# Reshaping an antibody interface on a ferredoxin-type protein

A tyrosine ends the target chain, offering a binder both an aromatic ring and a hydrogen-bonding hydroxyl. The target is a 2Fe-2S ferredoxin-type domain-containing protein from Cytophagales, and the binder is an antibody Fv. All structures here are modelled, and all effects on binding are predicted from them, not measured.

Target: MFMETRNINFTLVIGQEEFMIQTSRNQYHSLMTLIADRFNLADFGLCSGMGSCGTCDVEMDGESALGCEITVNDSLANTRIVVDKQLISIY

Starting Fv: VH: EVQLVESGGGLVQPKGSLKLSCAASGFTDSYNFMNWVRQAPGKGLEWVARIIKVDISVVTYYADSVKDRFTISRDDSQSMLYLQMNNLKTEDTAMYYCVRDRKGYWGQGTSVTVSS VL: DIQMTQSPASLSASVGETVTITCRASGNANKQVAWFQQKQGKSPQLLVYNANKLADGVPSRFSGSGSGTQYSLKINSLQPEDFGSYYCQHAPISTSTFGGGTKLEIK

The predicted pose of the binder on its target:
Amino acid sequence: MFMETRNINFTLVIGQEEFMIQTSRNQYHSLMTLIADRFNLADFGLCSGMGSCGTCDVEMDGESALGCEITVNDSLANTRIVVDKQLISIY
Amino acid sequence: EVQLVESGGGLVQPKGSLKLSCAASGFTDSYNFMNWVRQAPGKGLEWVARIIKVDISVVTYYADSVKDRFTISRDDSQSMLYLQMNNLKTEDTAMYYCVRDRKGYWGQGTSVTVSS
Amino acid sequence: DIQMTQSPASLSASVGETVTITCRASGNANKQVAWFQQKQGKSPQLLVYNANKLADGVPSRFSGSGSGTQYSLKINSLQPEDFGSYYCQHAPISTSTFGGGTKLEIK
Repeated sequence: MFMETRNINFTLVIGQEEFMIQTSRNQYHSLMTLIADRFNLADFGLCSGMGSCGTCDVEMDGESALGCEITVNDSLANTRIVVDKQLISIY
Repeated sequence: EVQLVESGGGLVQPKGSLKLSCAASGFTDSYNFMNWVRQAPGKGLEWVARIIKVDISVVTYYADSVKDRFTISRDDSQSMLYLQMNNLKTEDTAMYYCVRDRKGYWGQGTSVTVSS
Repeated sequence: DIQMTQSPASLSASVGETVTITCRASGNANKQVAWFQQKQGKSPQLLVYNANKLADGVPSRFSGSGSGTQYSLKINSLQPEDFGSYYCQHAPISTSTFGGGTKLEIK
């Protein structure tokens, strides 16, 4: 049954596209690190750990939050995370 | 030893079909945004299609010039990228490159000629 | 889609000269602009991404600049290996477009 799964699934919205993220617990220190690993975003995560520069801002279930302060654990499961940044493609 | 090797190009008549393949090897990271880019003889570069796979989500994009005629797809179990080209036109004649985002990996290209 | 109008289409210059190639975007490209070099018979290679960031291994004589609708690639002190074709690209994640190219030839 799904209750025995070790993966965390949540929805990530970037630039009008939705992605279903599947990750293991403790694979990433923070949501910011996960996003930076999976995507190429302009100006995201540049001031890691400071929080005040706004480069890791996200919206979690409609509420503003800092991606560097969100732990990748079960509380993230089935949430909707919105990143108001633009995806870029580097060839 | 990262490599992208295209194959499947050739000579085809207008309104015909052709399927291009790209074998990817040597990649160790999880970031995998793949593209087809083409270059007509003596002309500039033209982006054709992109497929993005992030975990279980798959998103595709196409240039207007090929939309509804071309289909990009991938088979991760075989590390392959594909471009199915239908209803081909003479203006589709080009060298087709397989391109992986995030460090600019380009294949050597496979040639497609659409001619009567 | 944002169109990239690249100029000049061709350019002759001598070793040691400084040249600038420009791209004008039909709308705000928001610094999602890359520059590529293509030597004859070869696949393109990335020079600059995000408008002004130099790709790994690219000599510092290359630089990119711009914002909004105006973008430039500058090559200081041309070397023999710099001759070839150059392309700008609007590179969002959705649809992408290339400029028409600039052929840089030795004078």

Numbering is sequential along each chain. Binder residues are marked VH or VL; unmarked residues belong to the target.

Initially, Tyr91 sits between VH and VL, while CDR-H2 lies along the target strand from Phe19 to Gln22. Each variant is built on, and compared with, the best design so far: the incumbent.

## VH p.Ile56Val and VL p.Ile93Leu

VH Ile56 in CDR-H2 touches Met20, and VL Ile93 in CDR-L3 touches Leu87. The modelled interface improves, making this variant the incumbent.

VH Val56 keeps Met20, while VL Leu93 reaches Ile14, Phe19, Phe39 and Ile88 in a shifted pose. Covering this hydrophobic cluster may outweigh the hydrogen bonds lost to Ile90 and Tyr91, though neither change is tested alone.

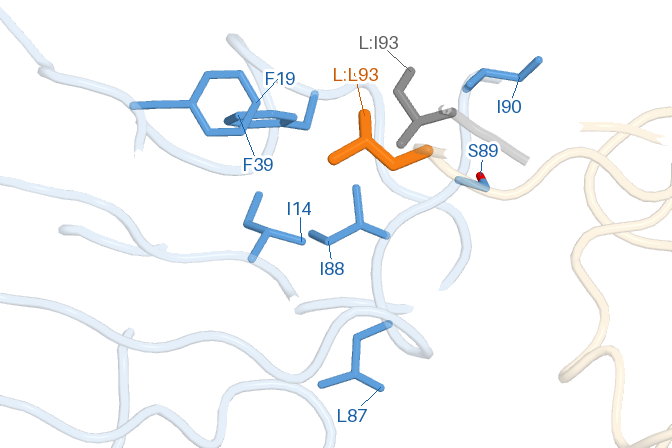
VL p.Ile93Leu near Ile14, Phe19 and Phe39, with the old side chain gray, the new orange and target residues blue. The close-ups each come from a single predicted structure, whose polar contacts are dashed; the description keeps to bonds found in a majority of the models.

## VH p.Phe33Met and VL p.Pro92Phe

VH Phe33 in CDR-H1 rests against Phe39 and Ile90; VL Pro92 grazes Ile90. The result is a predicted loss, and the incumbent stays.

The pose moves, taking VH Met33 to Leu87 and Ser89, while VL Phe92 only brushes Gln86 and Ser89. Giving up aromatic packing on Phe39 may contribute.

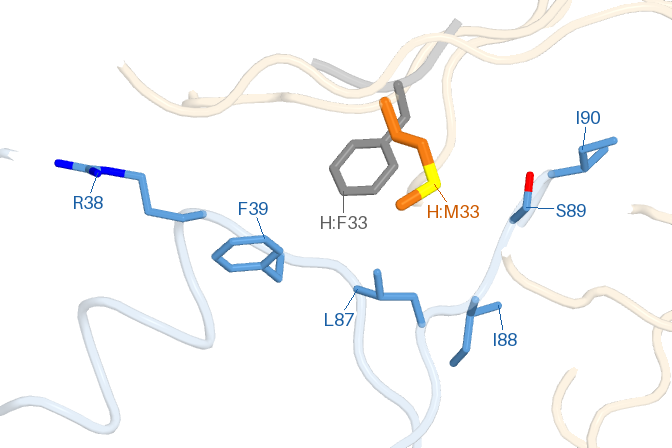
VH p.Phe33Met with Phe39, Leu87, Ser89 and Ile90.

## VH p.Phe33Tyr and VH p.Asp101Leu

VH Phe33 contacts Phe39 and Ile90, and VH Asp101 in CDR-H3 contacts Ile90 and Tyr91. This variant is expected to be a weaker binder and is dropped.

Both replacements keep those partners, although VL Gln32 loses Ser89. The contacts offer no clear explanation.

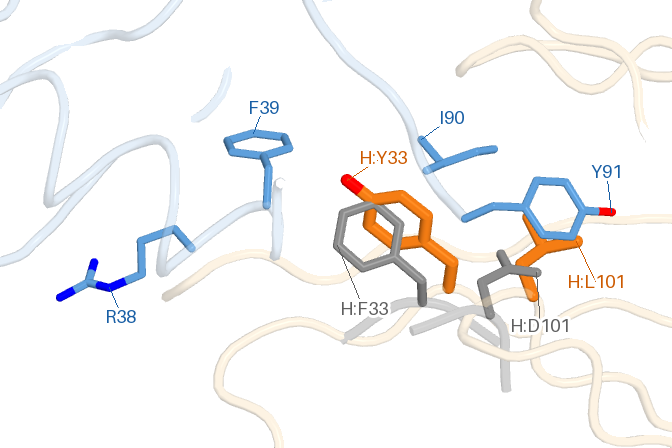
VH p.Phe33Tyr and VH p.Asp101Leu with Phe39, Ile90 and Tyr91.

## VH p.Ser57Phe and VL p.Asn30Gln

VH Ser57 touches Phe19 and hydrogen-bonds to the Met20 backbone; VL Asn30 in CDR-L1 bonds to the Gln86 backbone. The modelled interface deteriorates sharply, so neither change stays.

No reliable pose emerges. A phenyl ring may be too bulky beside the strand.

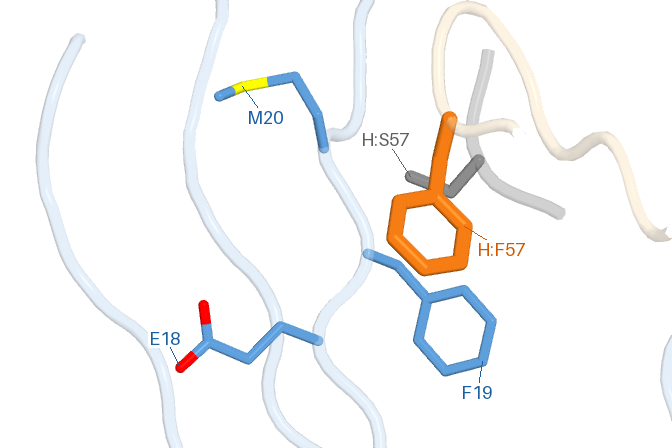
VH p.Ser57Phe beside Phe19 and Met20.

## VH p.Phe33Gln and VL p.Ala34Trp

VH Phe33 covers Phe39 and Ile90, while VL Ala34 sits against Tyr91. A large predicted loss rules out the pair.

The Fv cannot be placed with confidence. Glutamine may suit the hydrophobic patch poorly, and tryptophan could crowd Tyr91.

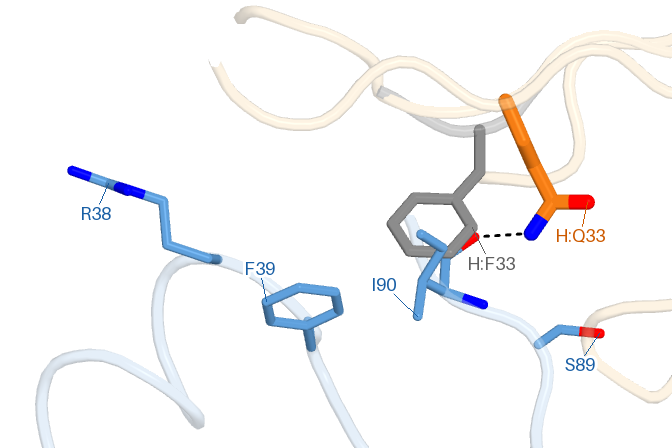
VH p.Phe33Gln near Phe39 and Ile90.

## VH p.Asp55Gly and VL p.Tyr49Met

VH Asp55 forms a salt bridge with Arg38 and bonds to the Gln22 backbone; framework residue VL Tyr49 contacts Tyr91. The variant is expected to be a much weaker binder and is discarded.

Its pose is uncertain, but glycine cannot form the salt bridge, and methionine offers Tyr91 no ring.

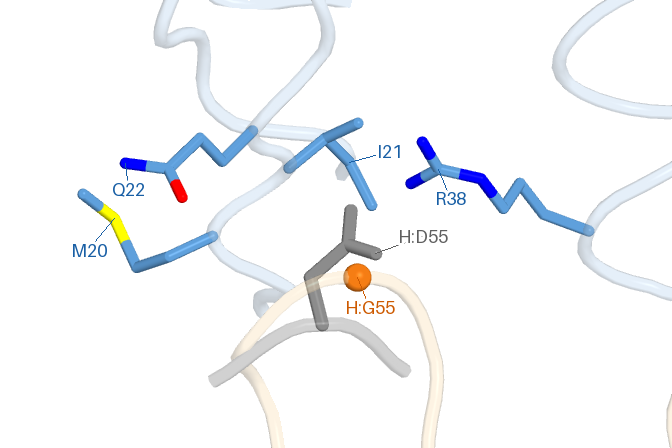
VH p.Asp55Gly with Gln22 and Arg38.

## VH p.Arg102Asn and VL p.Asn30Leu

VH Arg102 in CDR-H3 leans on Asn40, and VL Asn30 on Gln86. The modelled interface deteriorates, leaving the incumbent in place.

VH Asn102 gains hydrogen bonds to the backbones of Phe39, Asn40 and Tyr91; VL Leu30 touches Gln86 without the former bond. Added hydrogen bonds evidently guarantee nothing, and the cause remains unclear.

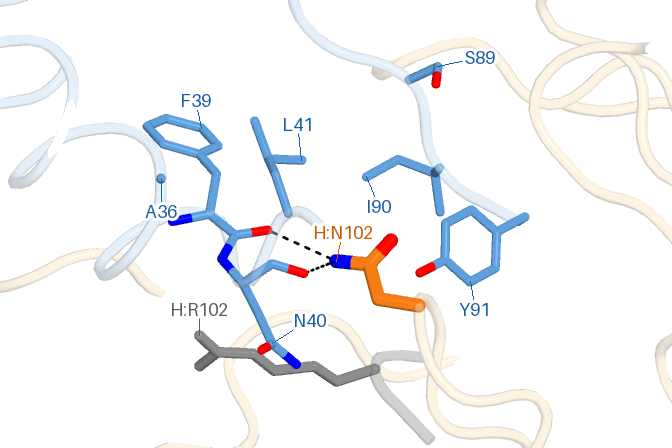
VH p.Arg102Asn with Phe39, Asn40 and Tyr91.

## VH p.Ile52Trp and VL p.Asn30Ser

VH Ile52 in CDR-H2 meets Phe19, while VL Asn30 engages Gln86. The predicted loss is large, and both changes are dropped.

There is no dependable pose to inspect. Tryptophan might overfill the space beside Phe19.

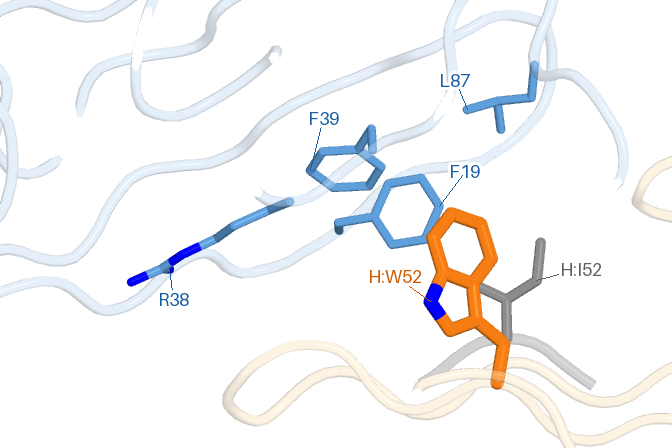
VH p.Ile52Trp near Phe19 and Phe39.

## VH p.Ser57Leu and VH p.Asp101Ile

VH Ser57 lies against Phe19 and the Met20 backbone, and VH Asp101 against Ile90 and Tyr91. The modelled interface deteriorates greatly, so the incumbent holds.

The new contacts are unresolved. Both changes replace small polar groups with hydrocarbon, which may fit poorly here.

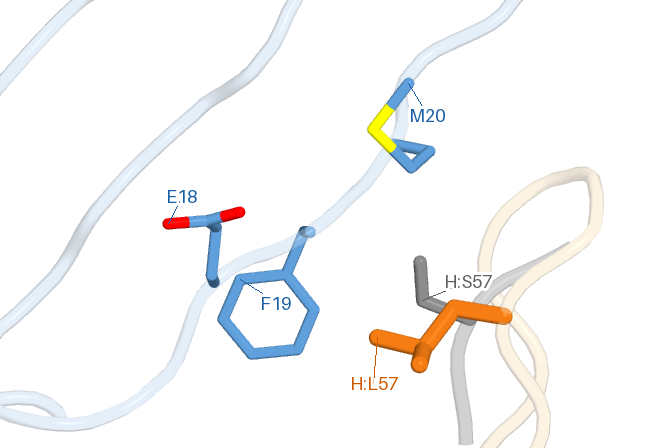
VH p.Ser57Leu beside Phe19 and Met20.

## VH p.Val54Arg and VH p.Asp55Glu

VH Val54 nestles among Phe19, Arg38 and Phe39, and VH Asp55 pairs with Arg38. A much weaker binder is expected, and the pair is set aside.

No convincing pose forms. Arginine could repel Arg38, while glutamate keeps the charge but may reach too far.

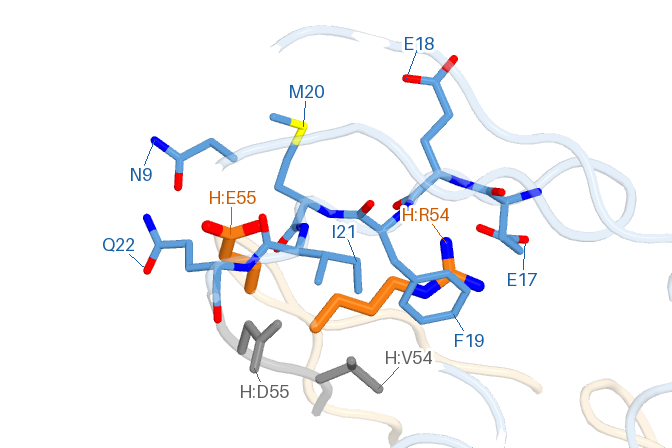
VH p.Val54Arg and VH p.Asp55Glu, overlaid on the incumbent's pose, near Phe19 and Gln22.

## VH p.Gly104Tyr and VL p.Leu93Val

VH Gly104 in CDR-H3 has no steady partner; VL Leu93 touches Ile14, Phe19, Phe39 and Ile88. The changes bring a predicted loss and are not kept.

In a shifted pose, VH Tyr104 reaches Ile90, but VH Phe33 and VH Asp101 lose it. VL Val93 touches only Leu87, suggesting that it lacks leucine's reach into the cluster.

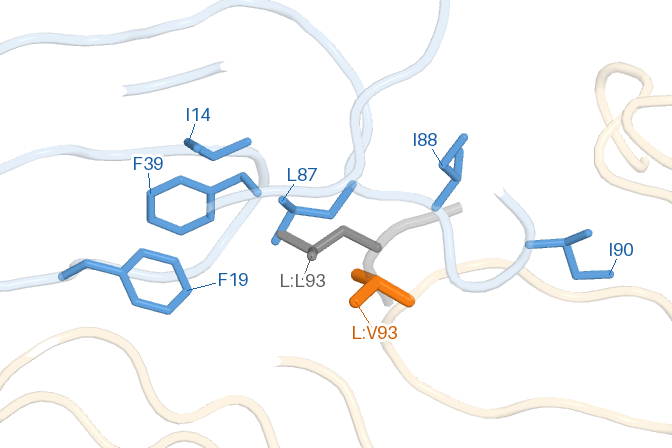
VL p.Leu93Val with Ile14, Phe19, Phe39 and Leu87.

## VH p.Arg50Glu and VH p.Ser57Asn

In CDR-H2, VH Arg50 touches Ile90, and VH Ser57 engages Phe19 and Met20. The modelled interface deteriorates, and the incumbent remains.

VH Asn57 preserves serine's contacts, whereas VH Glu50 only skims Ile90, and VH Asp55 loses Ile21. Thinner packing or the charge reversal may be responsible.

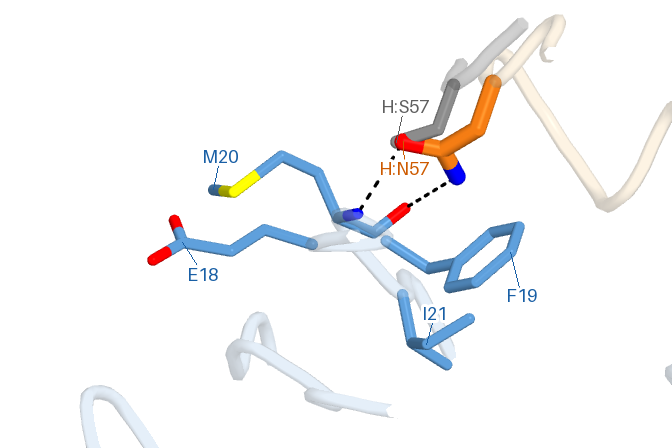
VH p.Ser57Asn beside Phe19, Met20 and Ile21.

## VH p.Val56Leu and VL p.Asn30Tyr

VH Val56 touches Met20, and VL Asn30 bonds to the Gln86 backbone. This variant is expected to be a stronger binder and becomes the incumbent.

VH Leu56 spans Met20 and Gln22 and adds a backbone-to-backbone hydrogen bond with Met20. VL Tyr30 rests on Gln86 without the old bond, and VL Phe36 regains Tyr91. Closer pairing with the strand plausibly helps, though the tyrosine may too.

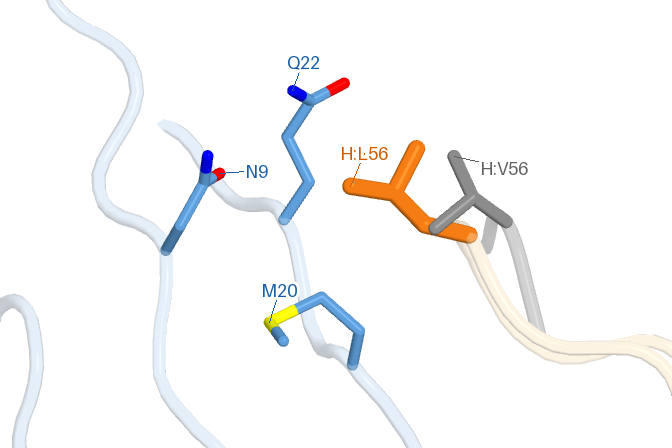
VH p.Val56Leu with Met20 and Gln22.

## VH p.Asp55His and VL p.Pro92His

VH Asp55 contacts Ile21, Gln22 and Arg38, while VL Pro92 brushes Ile90. A large predicted loss follows, so neither change is retained.

The pose is unreliable. Histidine lacks the negative charge that probably holds this loop to Arg38.

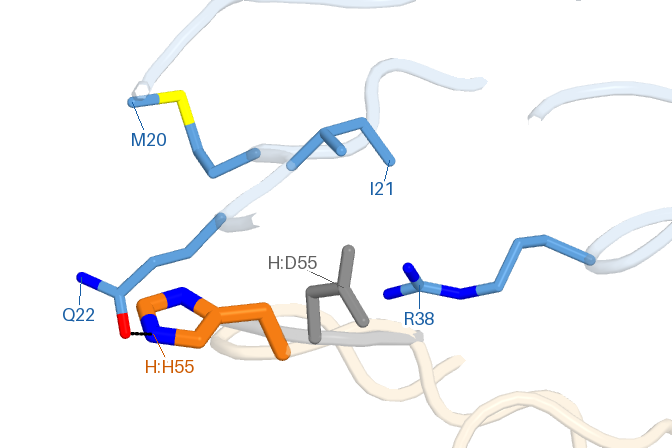
VH p.Asp55His near Ile21, Gln22 and Arg38.

## VH p.Val54Glu and VL p.Tyr49Leu

VH Val54 touches Phe19, Arg38 and Phe39; VL Tyr49 flanks Tyr91. The modelled interface deteriorates severely, and the variant is discarded.

No pose is trustworthy. Despite nearby Arg38, burying a carboxylate against phenylalanines could be costly, as could removing the ring beside Tyr91.

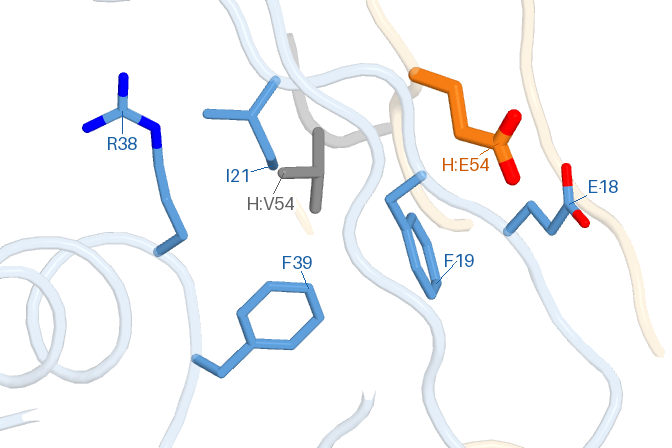
VH p.Val54Glu, overlaid on the incumbent's pose, with Phe19, Arg38 and Phe39.

## VH p.Val54Arg and VH p.Arg102Ile

VH Val54 adjoins Phe19, Arg38 and Phe39, and VH Arg102 now bonds to the Ala36 and Asp37 backbones. Expected to be a far weaker binder, this variant is dropped.

Its placement is uncertain. Charge again enters a largely hydrophobic spot, and isoleucine's side chain cannot hydrogen-bond; either could matter.

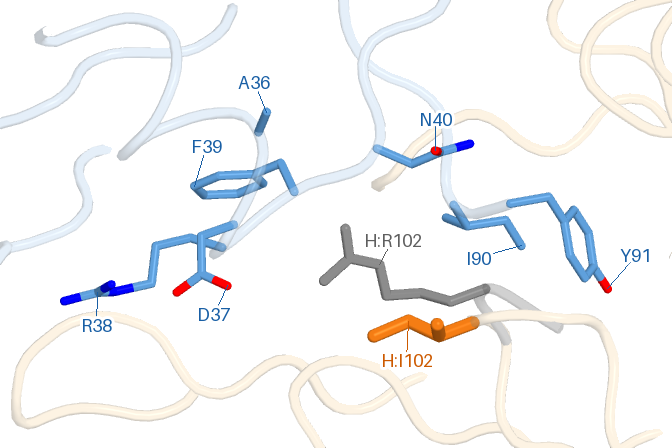
VH p.Arg102Ile, overlaid on the incumbent's pose, near Ala36, Asp37 and Asn40.

## VH p.Asp55Gly and VL p.Leu93Tyr

VH Asp55 pairs with Arg38, and VL Leu93 sits among Ile14, Phe19 and Phe39. The outcome is a steep predicted loss, and the incumbent stands.

Without a credible pose, the missing salt bridge and a crowded cluster are both possible causes.

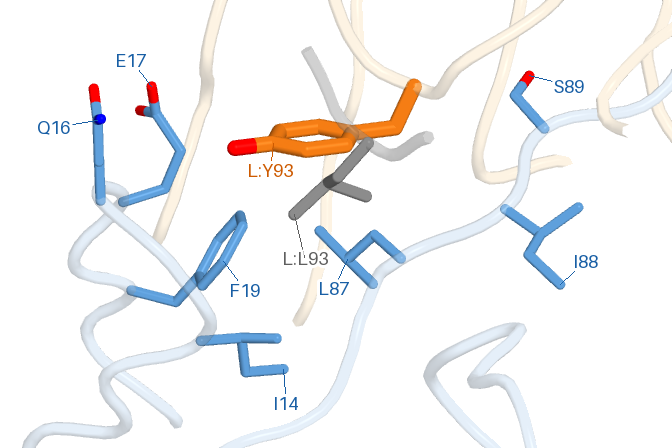
VL p.Leu93Tyr near Ile14, Phe19 and Ile88.

## VH p.Ser57Thr and VL p.Pro92Thr

VH Ser57 engages Phe19 and the Met20 backbone; VL Pro92 grazes Ile90. The modelled interface improves, and both changes are kept.

Each threonine repeats its predecessor's contacts, while VH Arg50 and VH Val59 lose some packing. The contacts do not explain the gain; altered loop preferences might.

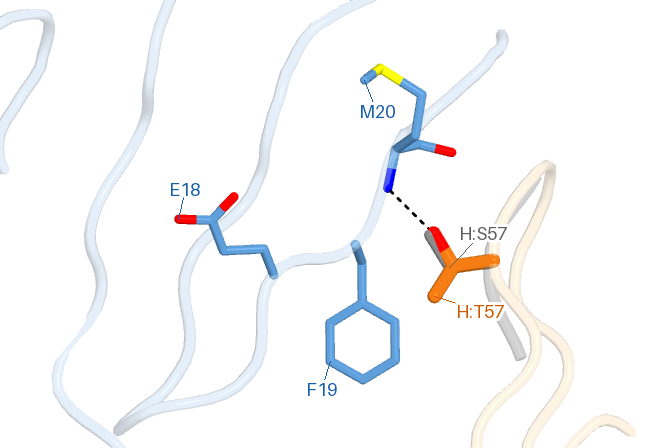
VH p.Ser57Thr beside Phe19 and Met20.

## The resulting design

The last incumbent is the best overall. It is expected to be a much stronger binder than the start, although its modelled interface is only moderately confident. It carries VH p.Ile56Leu, VH p.Ser57Thr, VL p.Asn30Tyr, VL p.Pro92Thr and VL p.Ile93Leu.

Final Fv: VH: EVQLVESGGGLVQPKGSLKLSCAASGFTDSYNFMNWVRQAPGKGLEWVARIIKVDLTVVTYYADSVKDRFTISRDDSQSMLYLQMNNLKTEDTAMYYCVRDRKGYWGQGTSVTVSS VL: DIQMTQSPASLSASVGETVTITCRASGNAYKQVAWFQQKQGKSPQLLVYNANKLADGVPSRFSGSGSGTQYSLKINSLQPEDFGSYYCQHATLSTSTFGGGTKLEIK

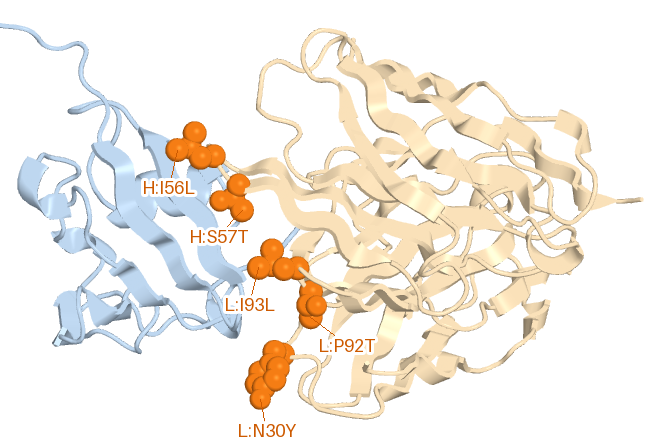
The final complex, with the target pale blue, the binder pale orange and side chains that differ from the start as orange spheres.

## What this target wants

Because the changes come in pairs, preferences at single positions are inferences. The predictions favor hydrophobic cover for the surface formed by Ile14, Phe19, Phe39 and Ile90, supplied by VL Leu93, VH Val54 and VH Phe33. Along the strand, they favor VH Asp55 pairing with Arg38, leucine at VH 56, and a small hydroxyl-bearing residue at VH 57, with hydrogen bonds to the target backbone. At the tail, they favor small VL Ala34 and aromatic VL Tyr49 around Tyr91, with VL Gln89 providing a hydrogen bond and VL Tyr30 resting on Gln86.

The predictions argue against charge at VH 54, replacing VH Phe33, VH Asp55 or VH Arg102, hydrophobic residues at VH 101, and extra-bulky side chains at VH 52, VH 57 or VL 34.